Side-chain changes in a nanobody against salmon TIPE2

The target is tumor necrosis factor alpha-induced protein 8-like protein 2 (TIPE2) from Atlantic salmon, Salmo salar. The site is mostly helical, with a few loop residues, and brings together an N-terminal segment and two stretches from further along the chain.

Target sequence: MESFSSKDMAMKAQKKILSHMASKSMVQMLIDDTSSEILDELYRISKEHSGNRTEAQKVVKDLVKVVVKVGVLFRHNRFSKEELSLAQDFKKKLHQGVMTAISFQEVEFTFDKAVMTELLTDCRDILLKLVEKHLTLKSFGRIRHVFNHYSDPDLLTNLYTPGGPLWPNLTKICNGLNKLVEEGKL

Starting nanobody (VHH): DVQLVESGGGLVQPGGSLRLSCAASGFTIEDYDMGWFRQAPGKEREFIGAIWGEVHLTYYADSEQGRFTISRDNSKNTLYLQMNSLRPEDTAVYYCAKGKDPYGDLSKPENYDYWGQGTLVTVSS

Co-folded model of the target and the binder:
């Protein structure tokens, strides 16, 4: 069985920035082990849904690139006061989405694909507004690609089907997300 | 074909300002890391600064902070180096370069795969 390593990909994507930072204190934990495990499960979900390994690798690669670029912008204090307000809005919406995703897995008969789609779409839109002056068209495309892919109602329905082929992947994702919430990282 | 053509060099008095341009063809400049270097007579090529691909974030050599500003204009596919408060020691041939490795140290010339021909900047009274 082929092994996909999001950790290796994440380290490659951020290496050019790390090489210029003398202290290294600002770059610690952009992508930690828990986040890498979540990314691996997101890859597996995308591969199963699309039937295409190259497309699954592309969407996860886009996500990693987005996370790294946004993280670097934060650590270099590139956001204005108005943009920091958008960042708080994004953080709140993302937290809401994470808690909802976990709750839908934990509590039977609560899953609502329209709610998850709306929460993810709202996160996408706030993020695009946040970065509009800092990233380029190619990065905007990466953001849309990631959020549109994982907000697909058919993907979400298959993911949240108890006993379905993606249910183990969802369980691992929710366990990882819950760990990140407990650590204060989400 | 990938090409980089620097322009805007010339003779300027100490304390003056100069804006160098690097017109790029064969690729979209915003998608790639881009760097500025210079080489004075008898010296090794020196890193000035870089701008990351896909993000509007710049990085400068410690010695050049505050005097030089890197920017780009996607509509003209052109990289710029704004140089202020010029000194005689800024006299050099200035080069722009296209990064080849998204994972490489941008201060190292070996991480750039295409270079312009250079433009001479002379700072003297």
């Amino acid at each position: 069985m082929e092994s996909f390593s999001s950790k290796d990909m994440a380290m490659k994507a951020q290496k050019k920035i790390l090489s210029h930072m003398a202290s290294k204190s600002m770059v610690q934990m952009l992508i930690d082990d828990t986040s890498s495990e979540i990314l691996d499960e997101l890859y597996r979900i995308s591969k199963e849904h699309s039937g295409n390994r190259t497309e699954a690798q592309k969407v996860v690669k886009d996500l990693v690139k987005v996370v790294v670029k946004v993280g670097v912008l934060f650590r270099h204090n590139r956001f204005s006061k108005e943009e920091l307000s958008l960042a708080q809005d994004f953080k709140k919406k993302l937290h809401q989405g994470v808690m909802t995703a976990i709750s839908f897995q934990e509590v039977e008969f609560t899953f609502d694909k329209a709610v998850m789609t709306e929460l993810l779409t709202d996160c996408r839109d706030i993020l695009l507004k946040l970065v509009e002056k800092h990233l380029t068209l190619k990065s905007f495309g990466r953001i849309r690609h990631v959020f549109n892919h994982y907000s697909d109602p058919d993907l979400l329905t298959n993911l949240y089907t108890p006993g379905g082929p993606l249910w183990p992947n969802l369980t691992k994702i929710c366990n990882g997300l819950n760990k990140l919430v407990e650590e204060g990282k989400l | 074909d990938v090409q980089l053509v620097e322009s805007g060099g010339g003779l300027v008095q100490p304390g003056g300002s100069l804006r160098l341009s690097c017109a790029a063809s064969g690729f979209t400049i915003e998608d790639y890391d881009m760097g500025w270097f210079r080489q004075a007579p008898g010296k090794e090529r020196e890193f000035i600064g870089a701008i990351w691909g896909e993000v509007h974030l710049t990085y400068y050599a410690d010695s050049e902070q505050g005097r030089f500003t890197i920017s780009r204009d996607n509509s003209k596919n052109t990289l710029y180096l704004q140089m202020n408060s010029l000194r005689p020691e800024d006299t050099a041939v200035y080069y722009c370069a296209k990064g080849k490795d998204p994972y490489g140290d941008l201060s190292k010339p070996e991480n750039y795969d295409y270079w312009g021909q250079g433009t001479l900047v002379t700072v003297s009274s």

All structures and binding outcomes here come from computed models of the complex, and none is measured. Numbering runs sequentially along each chain, without an antibody scheme. Target residues are labeled as such, and all others belong to the nanobody. Each variant is built on, and compared with, the best design so far, which I call the baseline.

D105Y, in CDR3, is computed to be slightly favorable. Asp105 hydrogen-bonds to the target's His20, whereas the tyrosine rests against the neighboring target Ser19, and Trp52 picks up contact with target Val72. The added packing may just outweigh the lost hydrogen bond. This variant becomes the baseline.

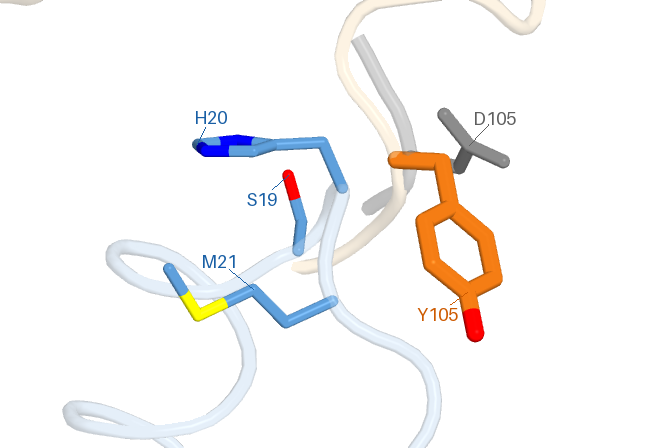
D105Y near target Ser19, His20 and Met21, with the old side chain in gray, the new one in orange and target residues in blue. The close-ups each come from a single predicted structure, whose polar contacts are dashed; the discussion ignores those that don't recur across predictions.

Y59L, in CDR2, is computed to be about neutral, so the baseline stays. Tyr59 lies against the target's His20, while leucine meets target Met21, as does Phe47. Other packing shifts too, and Asp33 loses its salt bridge to target Lys16, so gains and losses plausibly cancel.

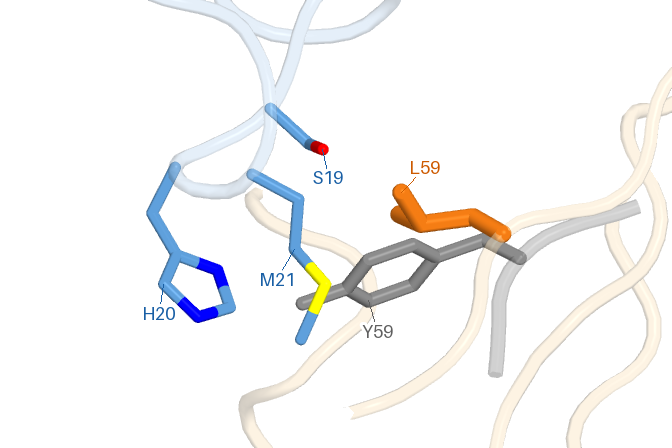
Y59L with the target's Ser19, His20 and Met21.

With H56N in CDR2, the nanobody is expected to be a weaker binder. Both residues make a backbone-to-backbone hydrogen bond with His134 in a target loop, but only histidine also packs against it. Losing the ring's contact may be the cost, despite new contacts from CDR3. His56 is kept.

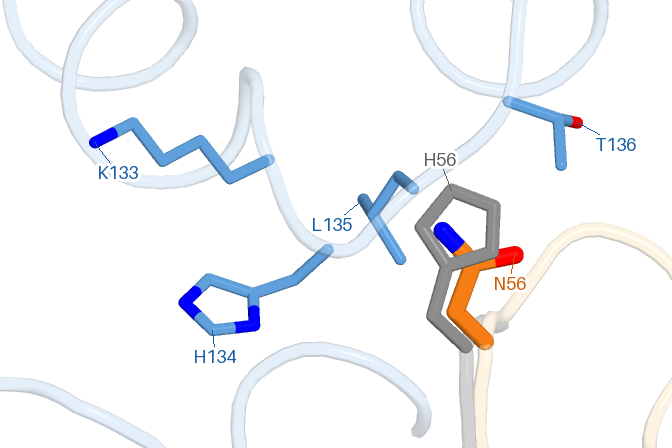
H56N beside target Lys133, His134, Leu135 and Thr136.

H56Y, at the same position, is computed to be unfavorable. Tyrosine keeps the backbone bond to the target's His134, adds a backbone bond to target Arg78, and spreads over target Lys133, His134 and Thr136. These richer contacts do not explain the result, and the change is dropped.

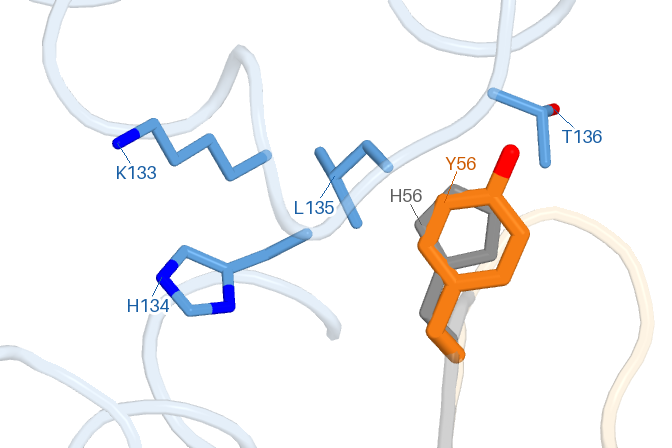
H56Y beside the target stretch from Lys133 to Thr136.

E30L, in CDR1, gives what is expected to be a weaker binder. Either side chain touches the target's Thr136, but the neighbors rearrange: alongside some gains, Glu54 loses its backbone bond to target Thr136 and its packing against target Lys138. That disturbance, or the removal of an acid near a basic surface, could be responsible. Glu30 stays.

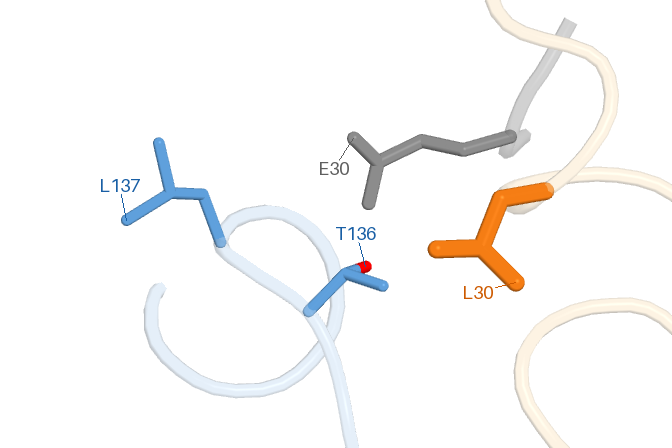
E30L with target Thr136 and Leu137.

L106N, in CDR3, is computed to be strongly unfavorable, and no reliable bound arrangement emerges. Leu106 only grazes the target's Ser19 in the baseline, so direct contact cannot account for so large an effect. Perhaps the leucine supports the shape of CDR3 in a way that polar asparagine cannot.

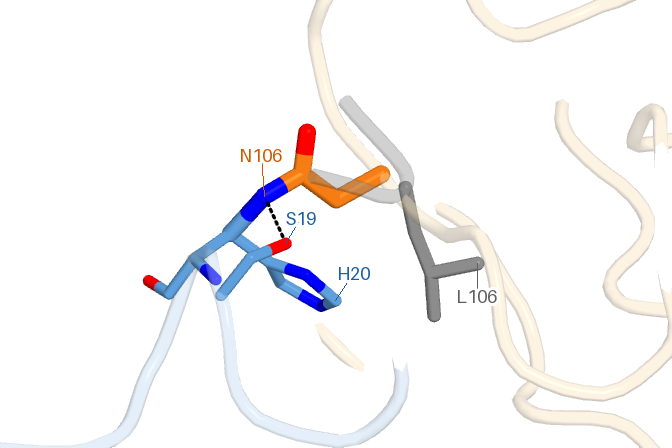
L106N with target Ser19 and His20.

The Y105Q variant is expected to bind about as well as the baseline. Glutamine lies against the target's Ser19 as tyrosine does, which suggests that this contact needs no aromatic ring. Elsewhere Tyr59 gains a hydrogen bond to target His20, and Asp31 leaves target Lys138. The baseline keeps Tyr105.

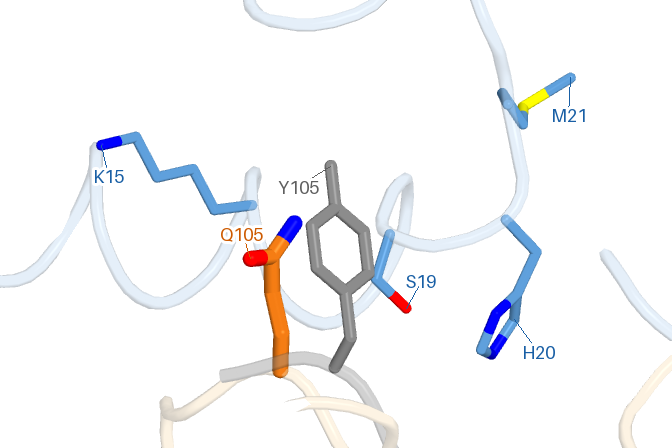
Y105Q among target Lys15, Ser19, His20 and Met21.

E54N, in CDR2, is expected to make a much weaker binder. Glu54 forms salt bridges with the target's Lys69 and Arg142, hydrogen-bonds to target Ser139 and pairs its backbone with that of target Thr136. With asparagine, the nanobody cannot be placed with confidence. A shorter, neutral side chain presumably lacks both the reach and the charge for this basic cluster.

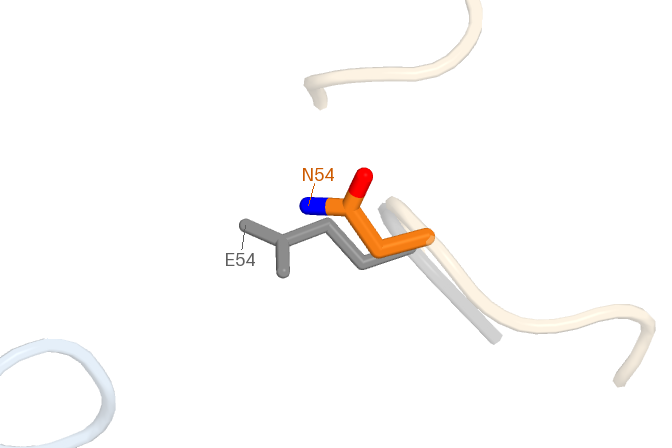
E54N, with the old binder laid onto the new pose and no target residue close enough to draw.

The combination E30D/E54D/H56N is computed to be strongly unfavorable, leaving the binding mode uncertain. It shortens the acid touching the target's Thr136, shortens the acid bridging target Lys69 and Arg142, and removes the ring against target His134. Keeping the negative charges is evidently not enough, though the blame cannot be apportioned, and H56N is already unfavorable alone.

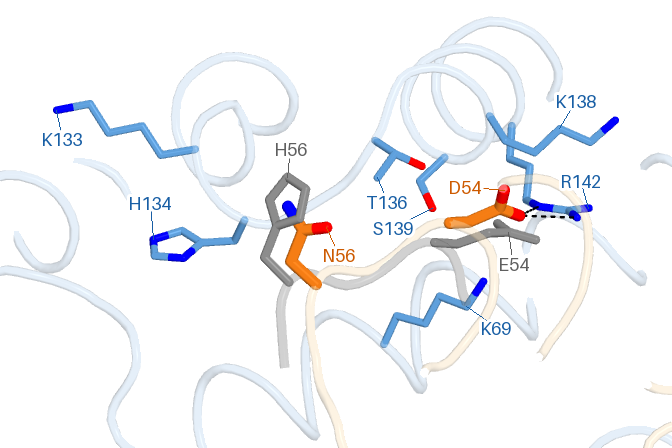
E54D and H56N with target Lys69, Lys133, His134, Thr136, Lys138, Ser139 and Arg142.

For D33E, in CDR1, the computed effect is strongly unfavorable. Asp33 makes a salt bridge with the target's Lys16, while the glutamate variant yields no trustworthy complex. Since the charge is unchanged, the likely problem is that an extra methylene does not fit the local geometry.

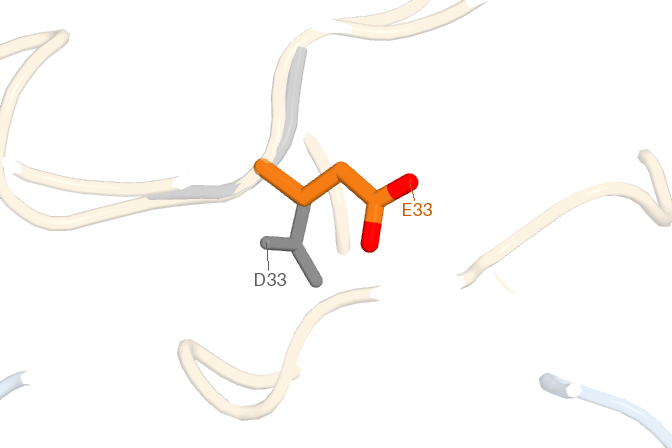
D33E, with the old binder superimposed on the new pose and no target residue near enough to show.

Y59Q is computed to make little difference and is not carried forward. Ring packing against the target's His20 gives way to a hydrogen bond with that residue's backbone. The nanobody shifts, and Asp33 trades its salt bridge to target Lys16 for contact with target His20. Together with Y59L, this suggests a tolerant position.

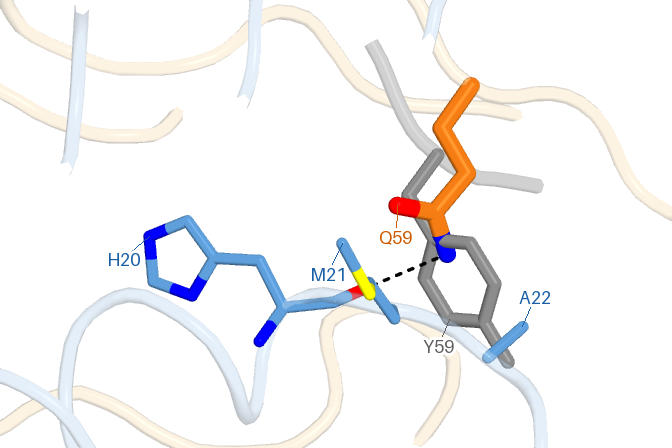
Y59Q with target His20, Met21 and Ala22.

With P102S in CDR3, the nanobody is expected to be a stronger binder. Pro102 sits against the target's Lys16, whereas serine has no persistent partner. The gains appear in CDR1, where Asp31 hydrogen-bonds to target Thr136 and Tyr32 both bonds to and packs against target Lys138, while Glu54 and Val55 give up some contacts. Releasing proline's backbone constraint may let the loops settle better. The baseline now carries P102S/D105Y.

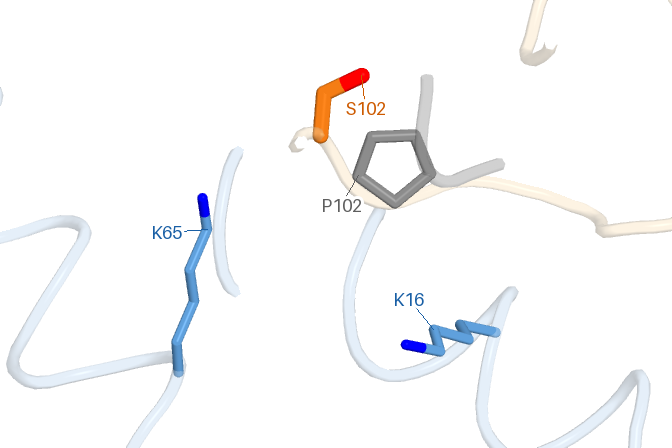
P102S with target Lys16 and Lys65.

E30D/G53A/H56D is computed to be strongly unfavorable, with no dependable model of the complex. In the baseline, Glu30 touches the target's Thr136, and Gly53 and His56 make backbone hydrogen bonds to target Lys69 and Arg78, respectively. A methyl group at position 53 could crowd the loop, but none of these changes is isolated here.

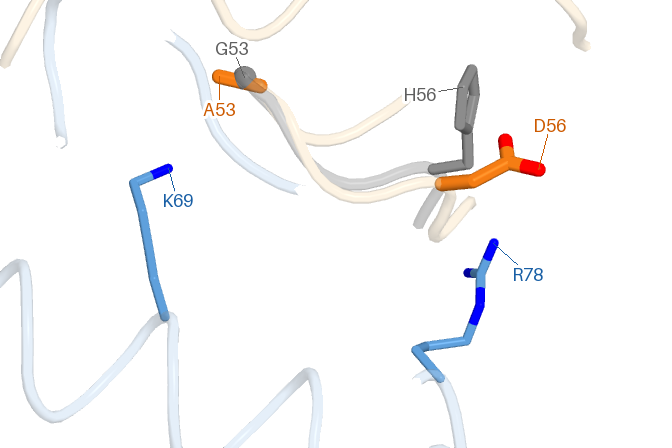
G53A and H56D with target Lys69 and Arg78.

The variant W52E/G53V/G104D is expected to be a far weaker binder, and its placement is unresolved. Trp52 normally covers the target's Lys16, Ile17, Val68 and Val72, while Gly53 and Gly104 bond through their backbones to target Lys69 and Lys12, respectively. Putting a charge on a largely nonpolar patch and adding side chains at close backbone contacts could each contribute.

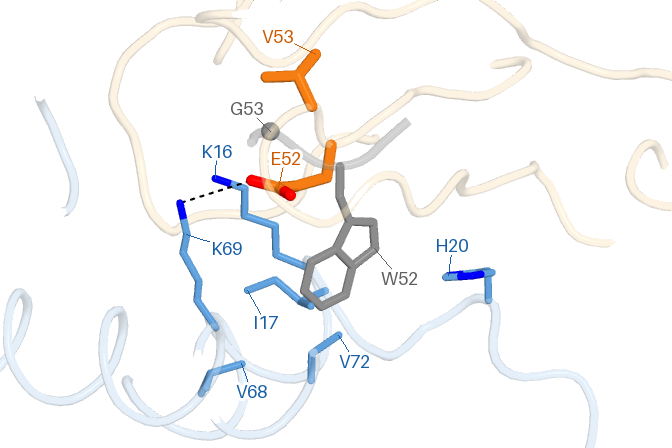
W52E and G53V with target Lys16, Ile17, His20, Val68, Lys69 and Val72.

S102D/Y103F/Y105D, all in CDR3, is computed to be favorable and becomes the baseline. Where serine had no steady partner, Asp102 forms a salt bridge with the target's Lys61. Phe103 retains tyrosine's contacts with target Lys12, Ala13 and Lys65, and exchanges target Lys16 and Val68 for target Met9 and Val64. Asp105 only brushes target Lys15, against which Tyr105 packed, and Gly104 and Leu106 lose backbone bonds. The new charge pair and a ring better suited to nonpolar neighbors are both plausible reasons, but neither can be credited separately.

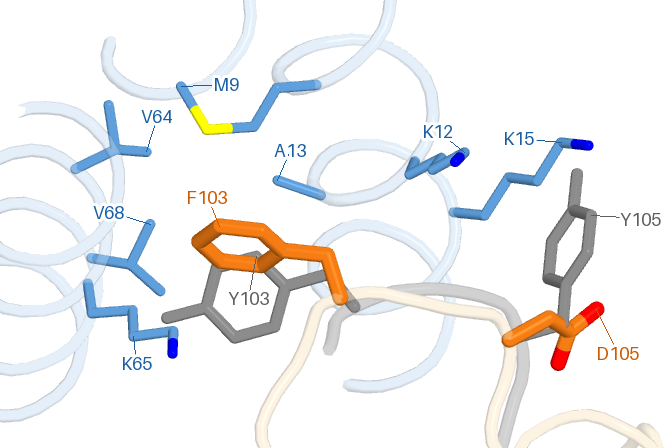
Y103F and Y105D with target Met9, Lys12, Ala13, Lys15, Val64, Lys65 and Val68.

W52N, in CDR2, is expected to give a weaker binder. Tryptophan spans the target's Lys16, His20, Val68 and Val72 and hydrogen-bonds to that histidine. Asparagine bonds to the backbone of target Lys16 and touches target Ile17, but no longer reaches the valines, and Gly53 and His56 lose their backbone bonds. The large ring probably helps seat CDR2 across the helices, and it is retained.

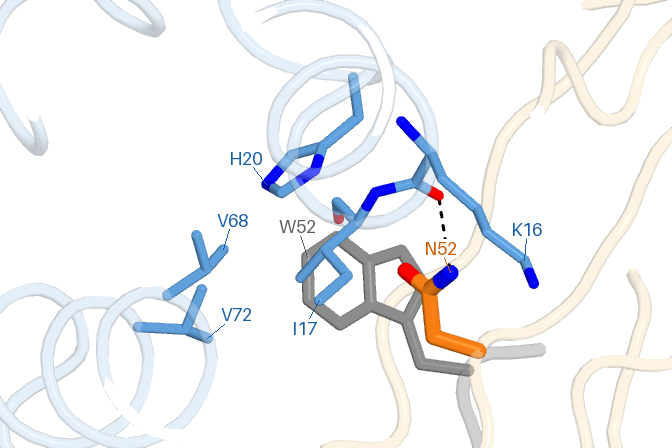
W52N with target Lys16, Ile17, His20, Val68 and Val72.

Taken together, E54L/F103D/D105Y is computed to be strongly unfavorable, and no convincing complex is predicted. Leucine cannot replace the salt bridges from Glu54 to the target's Lys69 and Arg142, and aspartate puts a charge where Phe103 meets target Met9, Ala13 and Val64. Either mismatch seems a likelier cause than replacing the lightly engaged Asp105, although the variant does not separate them.

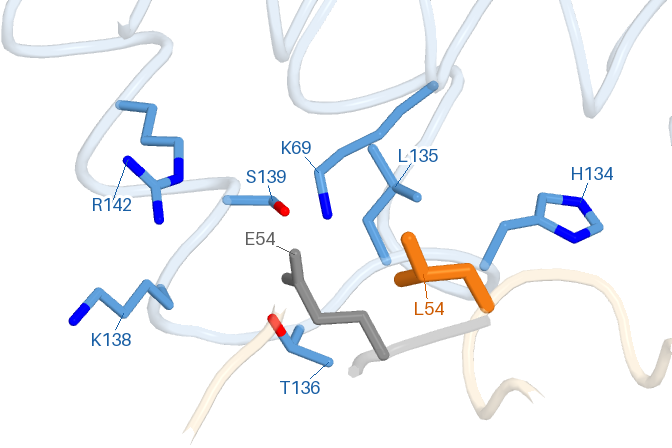
E54L with target Lys69, His134, Leu135, Thr136, Lys138, Ser139 and Arg142.

D101Q, in CDR3, is expected to produce a much weaker binder. Asp101 forms salt bridges with the target's Lys65, Lys138 and Arg142. Glutamine preserves the backbone bond to target Lys65 and hydrogen-bonds to target Arg142, but the salt bridges disappear. A neutral hydrogen bond appears to be a poor substitute for charge among so many basic side chains.

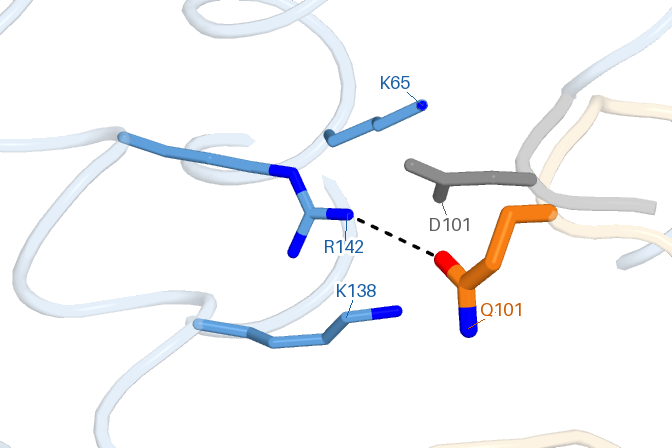
D101Q with target Lys65, Lys138 and Arg142.

T58H, in CDR2, is computed to be unfavorable. Neither residue makes more than glancing contact with the target's His20, so the effect is probably indirect. Trp52 and Val55 gain packing, but Glu54 loses its salt bridge to target Arg142, and Gly53 and His56 lose their backbone bonds to target Lys69 and Arg78. Thr58 stays.

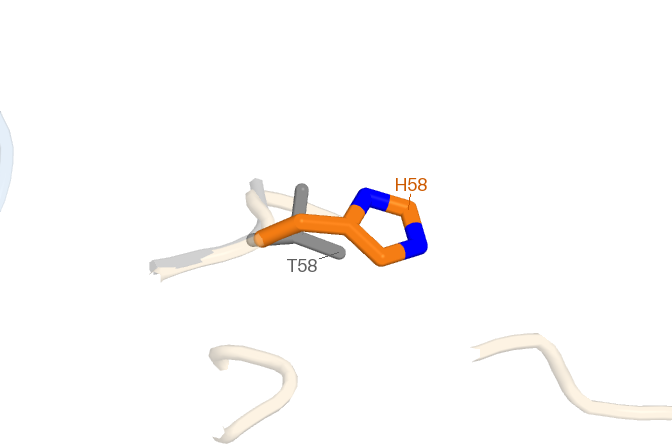
T58H, with no target residue close enough to draw.

The best design overall is the baseline set by S102D/Y103F/Y105D. Because position 105 has returned to aspartate, it differs from the start only by P102D/Y103F. It is expected to be a much stronger binder than the starting nanobody, and its interface is predicted with confidence.

Final sequence: DVQLVESGGGLVQPGGSLRLSCAASGFTIEDYDMGWFRQAPGKEREFIGAIWGEVHLTYYADSEQGRFTISRDNSKNTLYLQMNSLRPEDTAVYYCAKGKDDFGDLSKPENYDYWGQGTLVTVSS

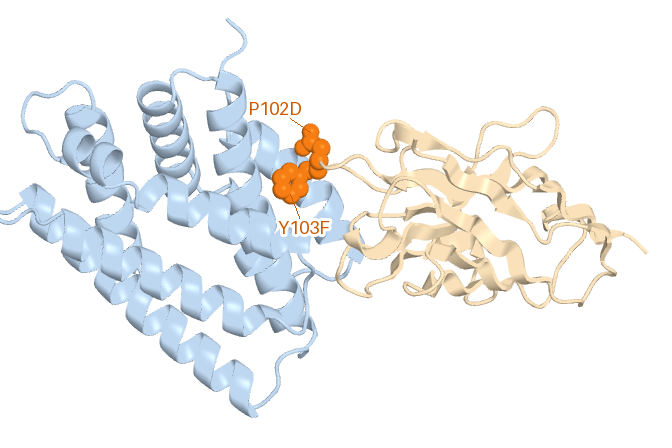
The whole final complex, with the target in pale blue, the nanobody in pale orange and the side chains that differ from the start as orange spheres.

Against this target, the predictions favor well-placed acids facing its lysines and arginines. The clearest cases are Glu54 against target Lys69 and Arg142, Asp101 against target Lys65, Lys138 and Arg142, and Asp33 against target Lys16. Asp102 adds a pairing with target Lys61, though its benefit is seen only in combination. They also favor aromatic rings on the nonpolar parts of the helices: Trp52 over target Val68 and Val72 and, with less direct evidence, Phe103 by target Met9, Ala13 and Val64.

Around that core, the models prefer keeping Glu30, His56, Thr58 and Leu106, and probably Gly53, while positions 59 and 105 accept varied side chains. The things to avoid are neutralizing the acids at 54 or 101, lengthening Asp33, shrinking Trp52 and leaving proline at 102. Extra negative charge is best aimed at a specific basic partner on the target and kept off the patches that the aromatic rings cover.